The target was the bacterial S23 ribosomal protein. Its binding site was a helical surface on which small and hydrophobic side chains lay among many acidic ones.

Target sequence: MGYRGFRDLKVYQLSYRLFLEIFDLTKNFPKEELYSLTDQIRRSSRSVPANIAEAWRKRKYPKSFVSKLIDLLSEESETEVWLDYSKDLNYKTKEKYKYFIQKYDEVARMLSSMIENPQKFCY

Starting nanobody: QVQLQESGGGSVQAGGSLRLSCVASGSFLFIKFMDWYRQAPGKQRELVAGIFRSGSETYGDFVKGRFTISRDNAKNTVYLQMDSLKPEDTAVYYCAALVFEIGSHIRRYWGHGTQVTVSS

The predicted pose of the binder on its target:
Amino acid sequence: MGYRGFRDLKVYQLSYRLFLEIFDLTKNFPKEELYSLTDQIRRSSRSVPANIAEAWRKRKYPKSFVSKLIDLLSEESETEVWLDYSKDLNYKTKEKYKYFIQKYDEVARMLSSMIENPQKFCY
Amino acid sequence: QVQLQESGGGSVQAGGSLRLSCVASGSFLFIKFMDWYRQAPGKQRELVAGIFRSGSETYGDFVKGRFTISRDNAKNTVYLQMDSLKPEDTAVYYCAALVFEIGSHIRRYWGHGTQVTVSS
Repeated sequence: MGYRGFRDLKVYQLSYRLFLEIFDLTKNFPKEELYSLTDQIRRSSRSVPANIAEAWRKRKYPKSFVSKLIDLLSEESETEVWLDYSKDLNYKTKEKYKYFIQKYDEVARMLSSMIENPQKFCY
Repeated sequence: QVQLQESGGGSVQAGGSLRLSCVASGSFLFIKFMDWYRQAPGKQRELVAGIFRSGSETYGDFVKGRFTISRDNAKNTVYLQMDSLKPEDTAVYYCAALVFEIGSHIRRYWGHGTQVTVSS
């Protein structure tokens, strides 16, 4: 099956859902984190689906496409760092932490596959 | 600033077993996943197995339950237990890792490889 737009990508759909779930999760973080941890995790989690859209526009240029996907992996990994911090500070249950880490592993697997086989998406 | 060192390769008779190890060393925040690849002469490198930060595992289709990936997080080491080896498993086996480094860099590293030879 071909891809008609970036919204058809499973990696976009999952990362978009995760950004929404991160927003809901962080509503319960302490107010002192509003301009620190909360701000940081919301920024990094939103950057993932937004940068997938940007990478999609670069499919004519495989090196640019791959470079942007590597940036996405960095943002996804940064989101996991913030999840680690929120777990260590006891802002969420261990069950929710494990859920998010597993879902972000799925995002990373999909991005890595795209980086290894860019010809499937580029023209 | 990450190094991957494979060990455990060698020669074995068909039907035998080998256990490969890969140790990651250096400066990093965490390893996203570690994989084993293999490459036989004249063939393309192919994924054998991978293990994610979550502990989830993936295997190449040809493995069919013969190989098992595992890890020891305290030692930053991943293992590949290879059972019921066949001559077609003869290849150089490479460890690879996707690493989130200090300074927010994501980078892929490769080991130098270890030879596995399976004789009939």

Numbering runs sequentially along each chain rather than by an antibody scheme, and CDR1 to CDR3 are the binder's antigen-binding loops. All structures and outcomes here were computed, and none was checked by experiment. Each round was compared with the reference, the best design up to that point.

## Round 1: Phe30Trp and Phe100Ile

Binder Phe30 in CDR1 lay against target Ser77, Glu80 and Val81, while Phe100 in CDR3 covered target Ser74, Ser77, Glu78 and Val81. With Phe30Trp and Phe100Ile, predicted affinity fell, and both were discarded. No reliable binding pose emerged, so contacts could not explain the loss.

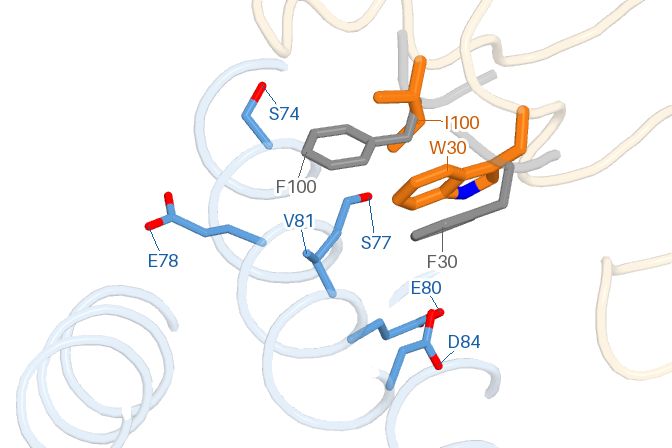
Phe30Trp and Phe100Ile near target Ser77 and Val81, with old side chains gray, new ones orange and target residues blue. Here and below, any dashes link polar atoms that lie close in one sampled model; a bond that most other predictions lack is treated as absent in the text.

## Round 2: Leu29Phe

Leu29Phe enlarged a CDR1 residue that only grazed target Val81. Computed binding was essentially unchanged, and the reference stood. The phenylalanine found no lasting contact, suggesting a peripheral position.

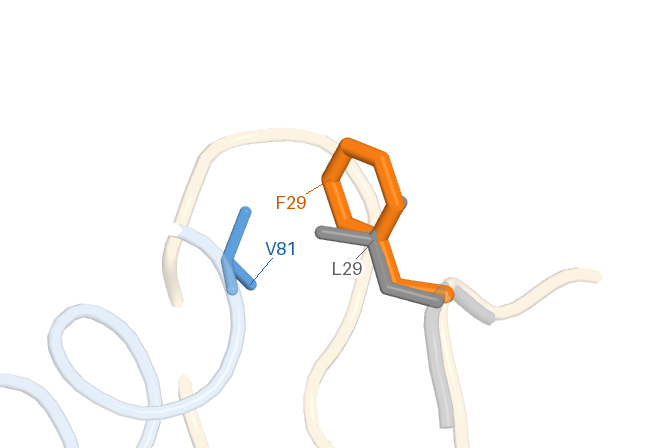
Leu29Phe beside target Val81.

## Round 3: Phe33Leu and Thr58Ile

Phe33Leu replaced a CDR1 ring resting on target Ser112, and Thr58Ile changed a CDR2 residue with no consistent partner. The predicted effect was positive, and both were kept.

Leu33 made no stable contact, but Ile58 met target Arg109. Binder Ile106 gained a backbone hydrogen bond to target Ser74 and left Ile70, while binder Leu98 loosened from target Leu73. Either substitution could have supplied the benefit.

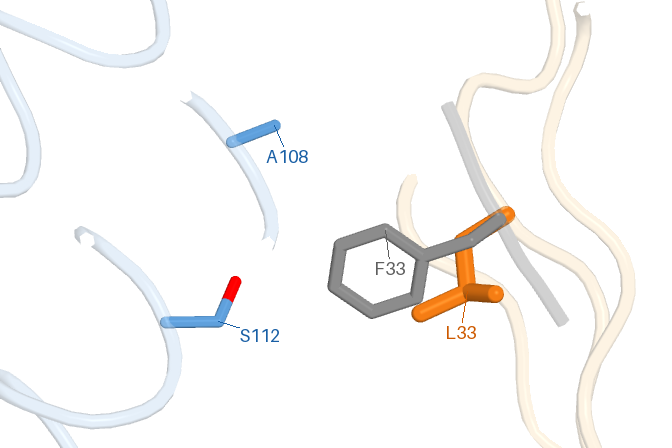
Phe33Leu near target Ala108 and Ser112.

## Round 4: Phe30Trp and Arg53Lys

Phe30Trp again enlarged the ring over target Ser77, Glu80 and Val81, now alongside Arg53Lys in CDR2, where arginine formed salt bridges with target Glu80 and Asp84. Computed binding went down, and neither was retained. The binder could not be placed reliably. Tryptophan had featured in both losses, hinting at crowding, but was never tested alone.

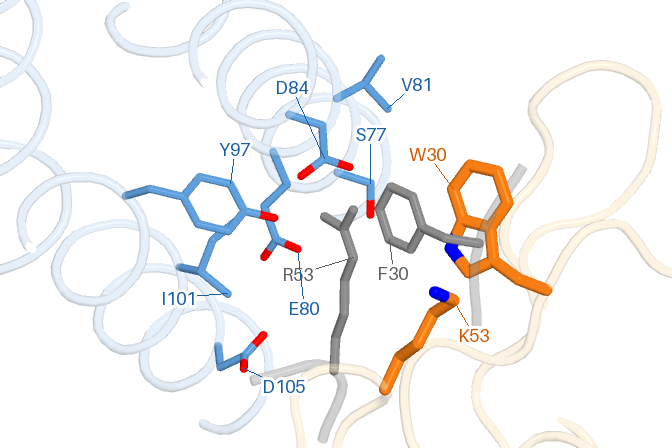
Phe30Trp and Arg53Lys near target Glu80, Val81 and Asp84.

## Round 5: Arg53Met and Ile106Pro

Arg53Met removed the charge facing target Glu80 and Asp84. Ile106Pro altered a CDR3 residue that touched target Leu73 and hydrogen-bonded through its backbone to Ser74. Predicted affinity fell sharply, leaving the reference in place.

There was no dependable pose to inspect. Methionine cannot form salt bridges, and proline lacks a backbone amide hydrogen, so either could have done harm.

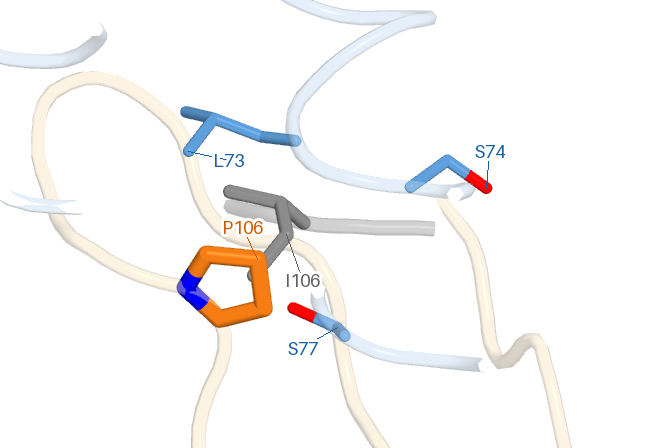
Ile106Pro near target Leu73, Ser74 and Ser77.

## Round 6: Ser104Arg

Ser104Arg lengthened a CDR3 residue that just brushed target Ser74. Predicted affinity rose, and the variant became the reference. Arg104 formed a salt bridge with target Glu78, probably helping because its long, positive side chain reached an acid that serine could not.

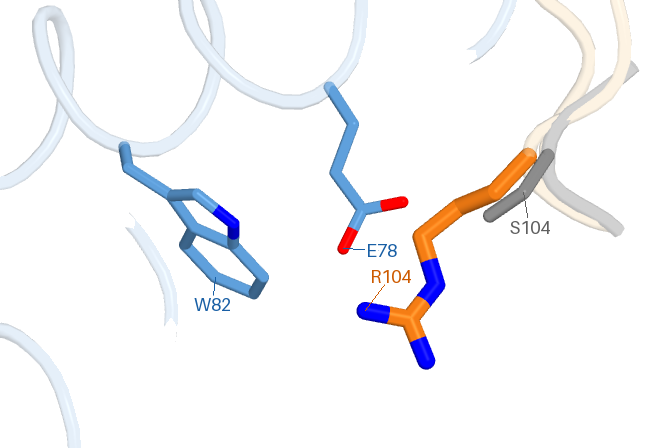
Ser104Arg near target Glu78 and Trp82.

## Round 7: Leu98His

Binder Leu98 in CDR3 had only marginal contact with target Leu73 and Ser112. The predicted effect of Leu98His was strongly negative, and leucine stayed.

Histidine merely skimmed target Leu73, while binder Tyr37 and Ser56 gained hydrogen bonds to target Glu116 and Arg109, respectively. These contacts did not explain the loss, although burying a polar ring may have been costly.

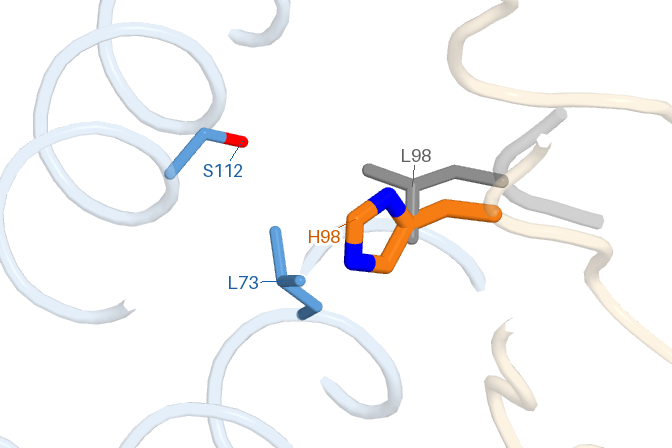
Leu98His near target Leu73 and Ser112.

## Round 8: Substitutions in CDR2 and CDR3

In CDR2, Phe52Ser removed a ring lying on target Asp105, Ala108 and Arg109, and Ile58Thr reverted another residue touching that arginine. In CDR3, Ile106Val trimmed a side chain against target Leu73, Ser74 and Ser77, and Arg108Lys changed one that by then lacked a stable partner. Computed binding went up, and all four were carried forward.

Ser52 hydrogen-bonded to target Asp105, Thr58 largely withdrew, and Val106 retained target Leu73 and Ser74. Target Glu116 gained a salt bridge with Lys108 and packing from framework Tyr37. Target Arg109 gained packing from binder Leu33 and a salt bridge with binder Asp35. Better polar pairing may have outweighed the lost contacts, including binder Phe30 with target Val81, but no substitution could be credited alone.

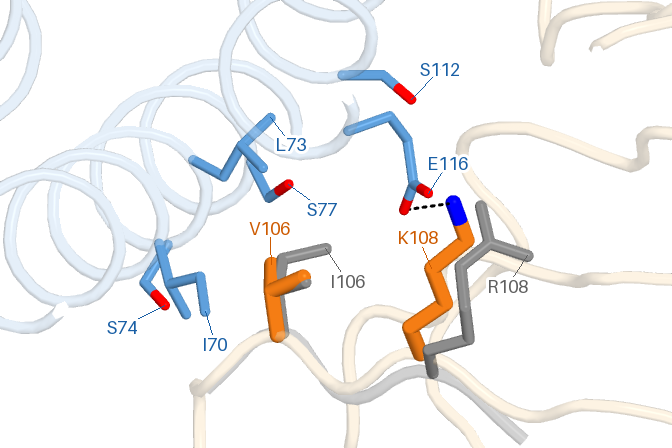
Ile106Val and Arg108Lys near target Leu73, Ser74 and Glu116.

## Round 9: Substitutions in all three loops

Phe30Leu and Ser52Gly changed the binder's contacts with target Ser77 and Asp105, respectively, while Ile102Leu and Arg107Pro altered CDR3 residues without regular partners. Predicted affinity dropped steeply, and the set was rejected. No trustworthy pose remained. Loss of the ring or hydroxyl, or altered loop flexibility, could have been responsible.

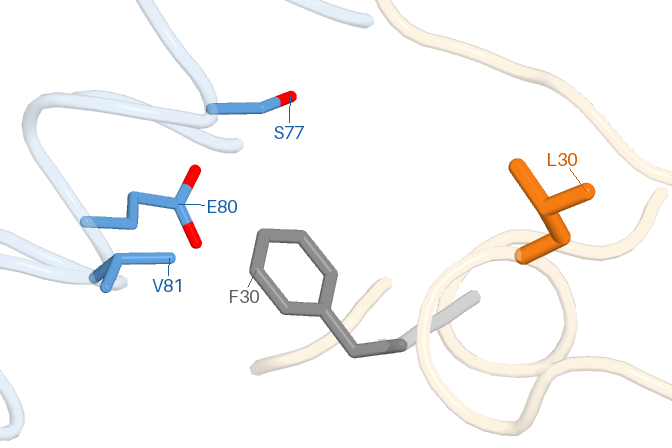
Phe30Leu, laid onto the earlier design's pose, near target Ser77, Glu80 and Val81.

## Round 10: Leu33Ala and Arg53Lys

Leu33Ala shortened the side chain against target Arg109, and Arg53Lys exchanged the base paired with target Glu80 and Asp84. Computed binding went down markedly, so the reference held.

Lys53 preserved the salt bridges, but Ala33 lost contact. Binder Asp35 also parted from target Arg109, and framework Tyr37 and Arg45 from target Glu116. Leucine may have supported this region, though a cost from lysine could not be excluded.

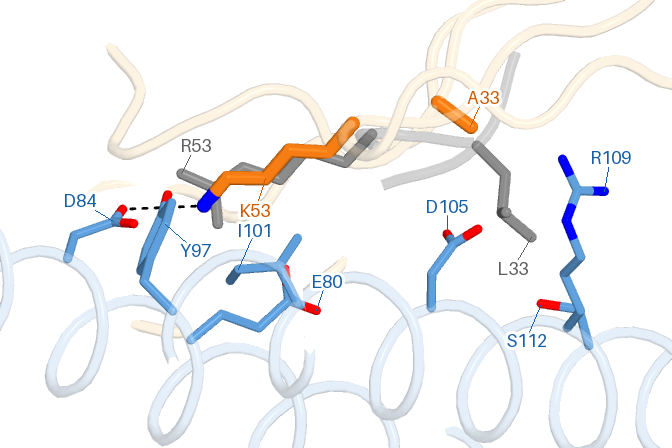
Leu33Ala and Arg53Lys with target Glu80, Asp84 and Arg109.

## Round 11: His105Arg

His105Arg changed a CDR3 residue that scarcely reached target Ser74. The predicted effect was neutral, and histidine was retained. Arginine only grazed target Asp71 and Ser74, while binder Arg104 gained contact with target Trp82. Extra charge apparently offered little without a close partner.

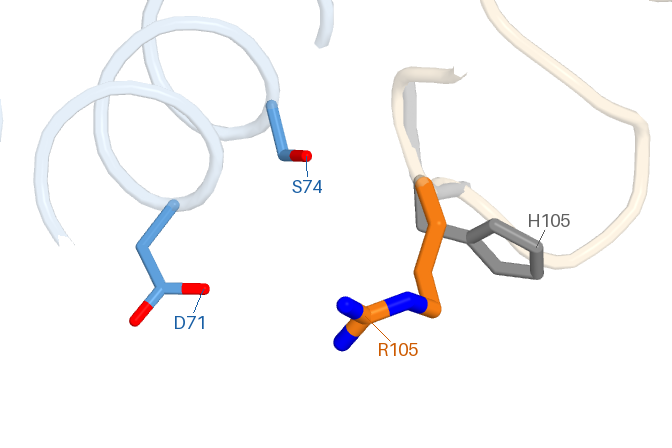
His105Arg near target Asp71 and Ser74.

## Round 12: Phe100Asn

Phe100Asn replaced the ring spanning target Ser74, Ser77, Glu78 and Val81 with a small amide. Predicted affinity fell, and phenylalanine stayed. Asn100 hydrogen-bonded to target Ser77, which lost its contact with binder Phe30. The polar bond seemed a poor exchange for broad packing.

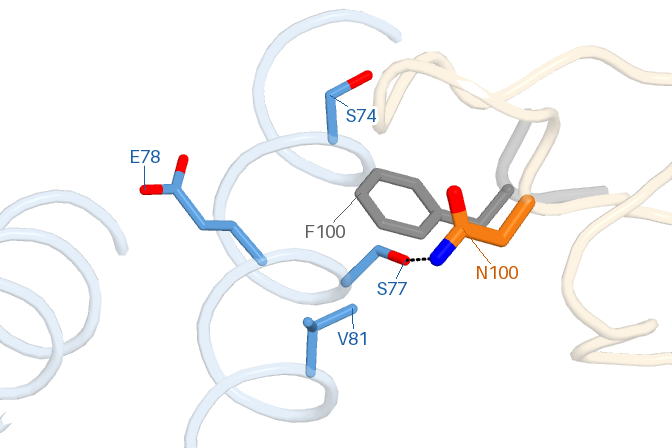
Phe100Asn near target Ser74, Ser77, Glu78 and Val81.

## Round 13: Asp35Gln and Val106Phe

Asp35Gln neutralized the CDR1 partner of target Arg109, and Val106Phe added bulk against target Leu73 and Ser74. Together they had a large negative predicted effect and were dropped.

Gln35 lost contact, and Phe106 lay on target Leu73 and Ser77 without the backbone bond to Ser74. Binder Leu33 left target Arg109, and binder Tyr37 and Arg45 left target Glu116. Lost charge, crowding or both may have shifted the binder.

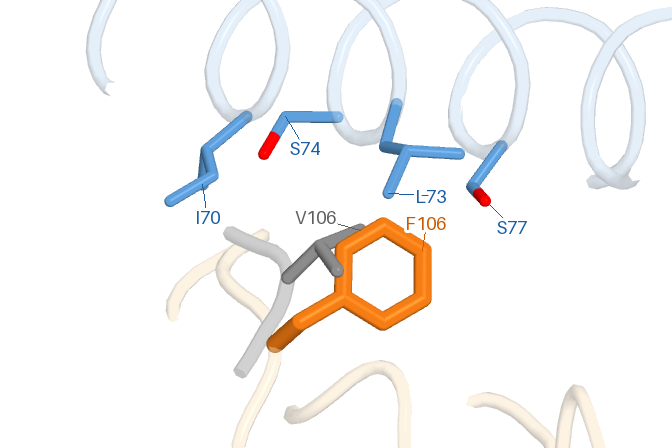
Val106Phe near target Leu73, Ser74 and Ser77.

## Round 14: Lys32Leu

Lys32Leu removed a CDR1 charge that formed salt bridges with target Glu76 and Glu80. Computed binding went up, giving a new reference.

Leu32 settled against target Ala108, binder Phe30 regained target Val81, and binder Phe100 left target Ser74. Salt bridges must repay the cost of stripping water from their charges, and here nonpolar packing may have been the better bargain.

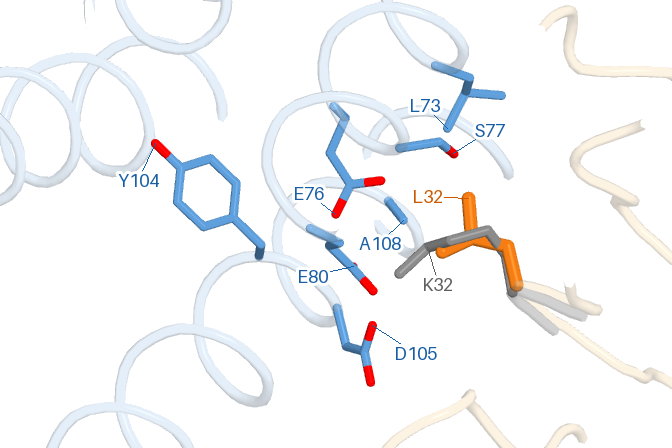
Lys32Leu near target Glu76, Glu80 and Ala108.

## Round 15: Substitutions in all three loops

Phe30Arg and Phe100Met replaced the rings sharing target Ser77 and Val81. Leu32Gly removed the side chain on target Ala108, and Gly50Ala added a methyl group in CDR2 near target Arg109. Predicted affinity fell far below the reference, and none was kept.

Arg30 paired with target Glu80 and Asp84, but binder Arg53 lost target Asp84 and binder Asp35 lost target Arg109. Met100 missed target Val81, while Gly32 and Ala50 made no lasting contact. The new salt bridges apparently could not offset these losses.

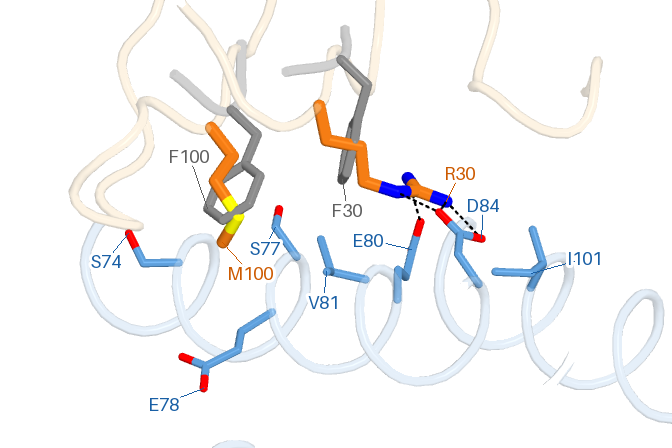
Phe30Arg and Phe100Met near target Ser77, Glu80, Val81 and Asp84.

## Round 16: Val106His

Val106His placed a polar ring where valine touched target Leu73 and bonded through its backbone to Ser74. Computed binding went down sharply, and valine remained.

His106 hydrogen-bonded to target Ser74, Ser77 and the Leu73 backbone, yet binder Tyr37 and Arg45 lost target Glu116. Accommodating the ring may have displaced the framework, as phenylalanine may have done in round 13.

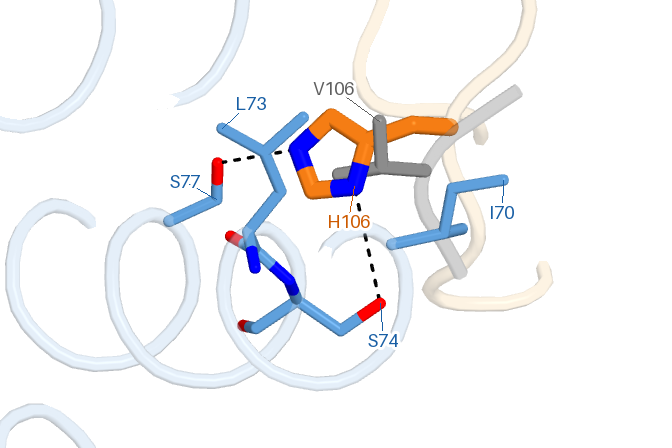
Val106His near target Leu73, Ser74 and Ser77.

## Round 17: Leu32Phe

Leu32Phe enlarged the side chain resting on target Ala108. The predicted effect was strongly negative, so leucine was kept. The ring lay against target Ser77 and Glu80 instead, and binder Phe100 lost target Glu78. Phenylalanine was probably too bulky for the space leucine filled.

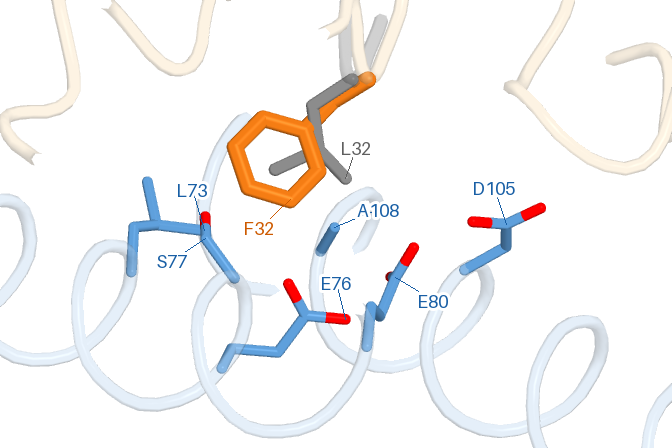
Leu32Phe near target Ser77, Glu80 and Ala108.

## Round 18: Substitutions in CDR2 and CDR3

Gly50Ala and Thr58Ala changed CDR2 residues brushing target Arg109, and Ser56Ala changed one brushing target Gln102. Phe100Arg put a charge in place of the ring on target Ser77, Glu78 and Val81. Predicted affinity fell heavily, and the reference stood. No convincing pose was found. Losing the ring was a plausible cause, given round 12, but the alanines could have contributed.

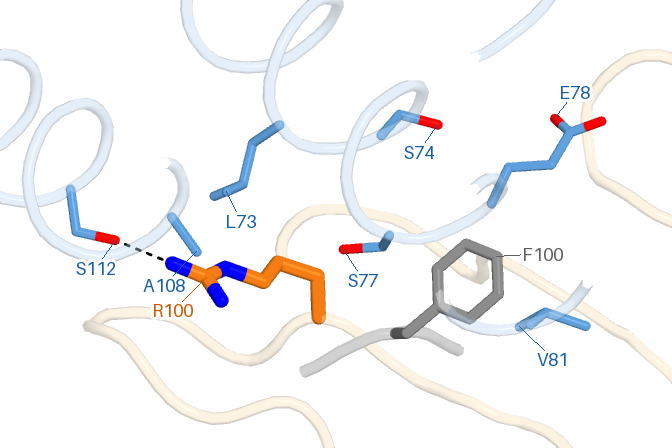
Phe100Arg near target Ser77, Glu78 and Val81.

## What the predictions favored

The best design came from round 14, with predicted binding far better than at the start. It carried Lys32Leu, Phe33Leu, Phe52Ser, Ser104Arg, Ile106Val and Arg108Lys.

Final sequence: QVQLQESGGGSVQAGGSLRLSCVASGSFLFILLMDWYRQAPGKQRELVAGISRSGSETYGDFVKGRFTISRDNAKNTVYLQMDSLKPEDTAVYYCAALVFEIGRHVRKYWGHGTQVTVSS

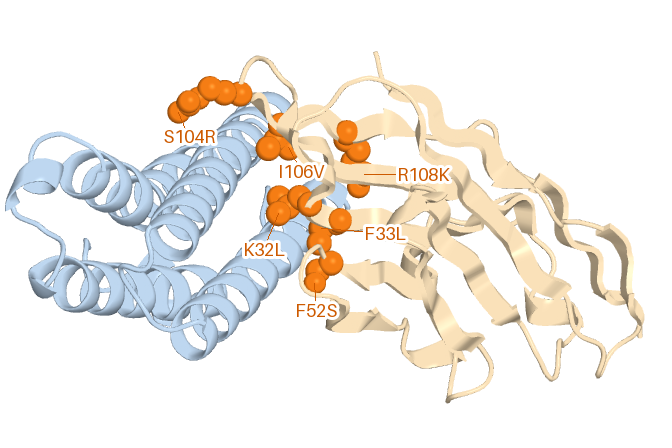
The final complex, with the target pale blue, the binder pale orange and side chains that differ from the start as orange spheres.

The predictions favored a closely fitted nonpolar center. This meant phenylalanines at binder positions 30 and 100 over target Ser77 and Val81, leucine at binder position 32 against target Ala108, and aliphatic residues at binder positions 98 and 106 beside target Leu73.

Around that center, they favored matched polar partners. Binder Arg53 paired with target Glu80 and Asp84, binder Arg104 with target Glu78, and binder Ser52 and Ser54 with target Asp105. Binder Leu33 and Asp35 held target Arg109, while binder Lys108 and framework Tyr37, Arg45 and Trp110 surrounded target Glu116. Of these residues, only Arg104 was tested by a single substitution.

The predictions disfavored histidine at binder positions 98 and 106, an aromatic ring at 32 and a small polar residue at 100. New hydrogen bonds or salt bridges generally did not compensate when they came at the expense of central packing or established contacts elsewhere.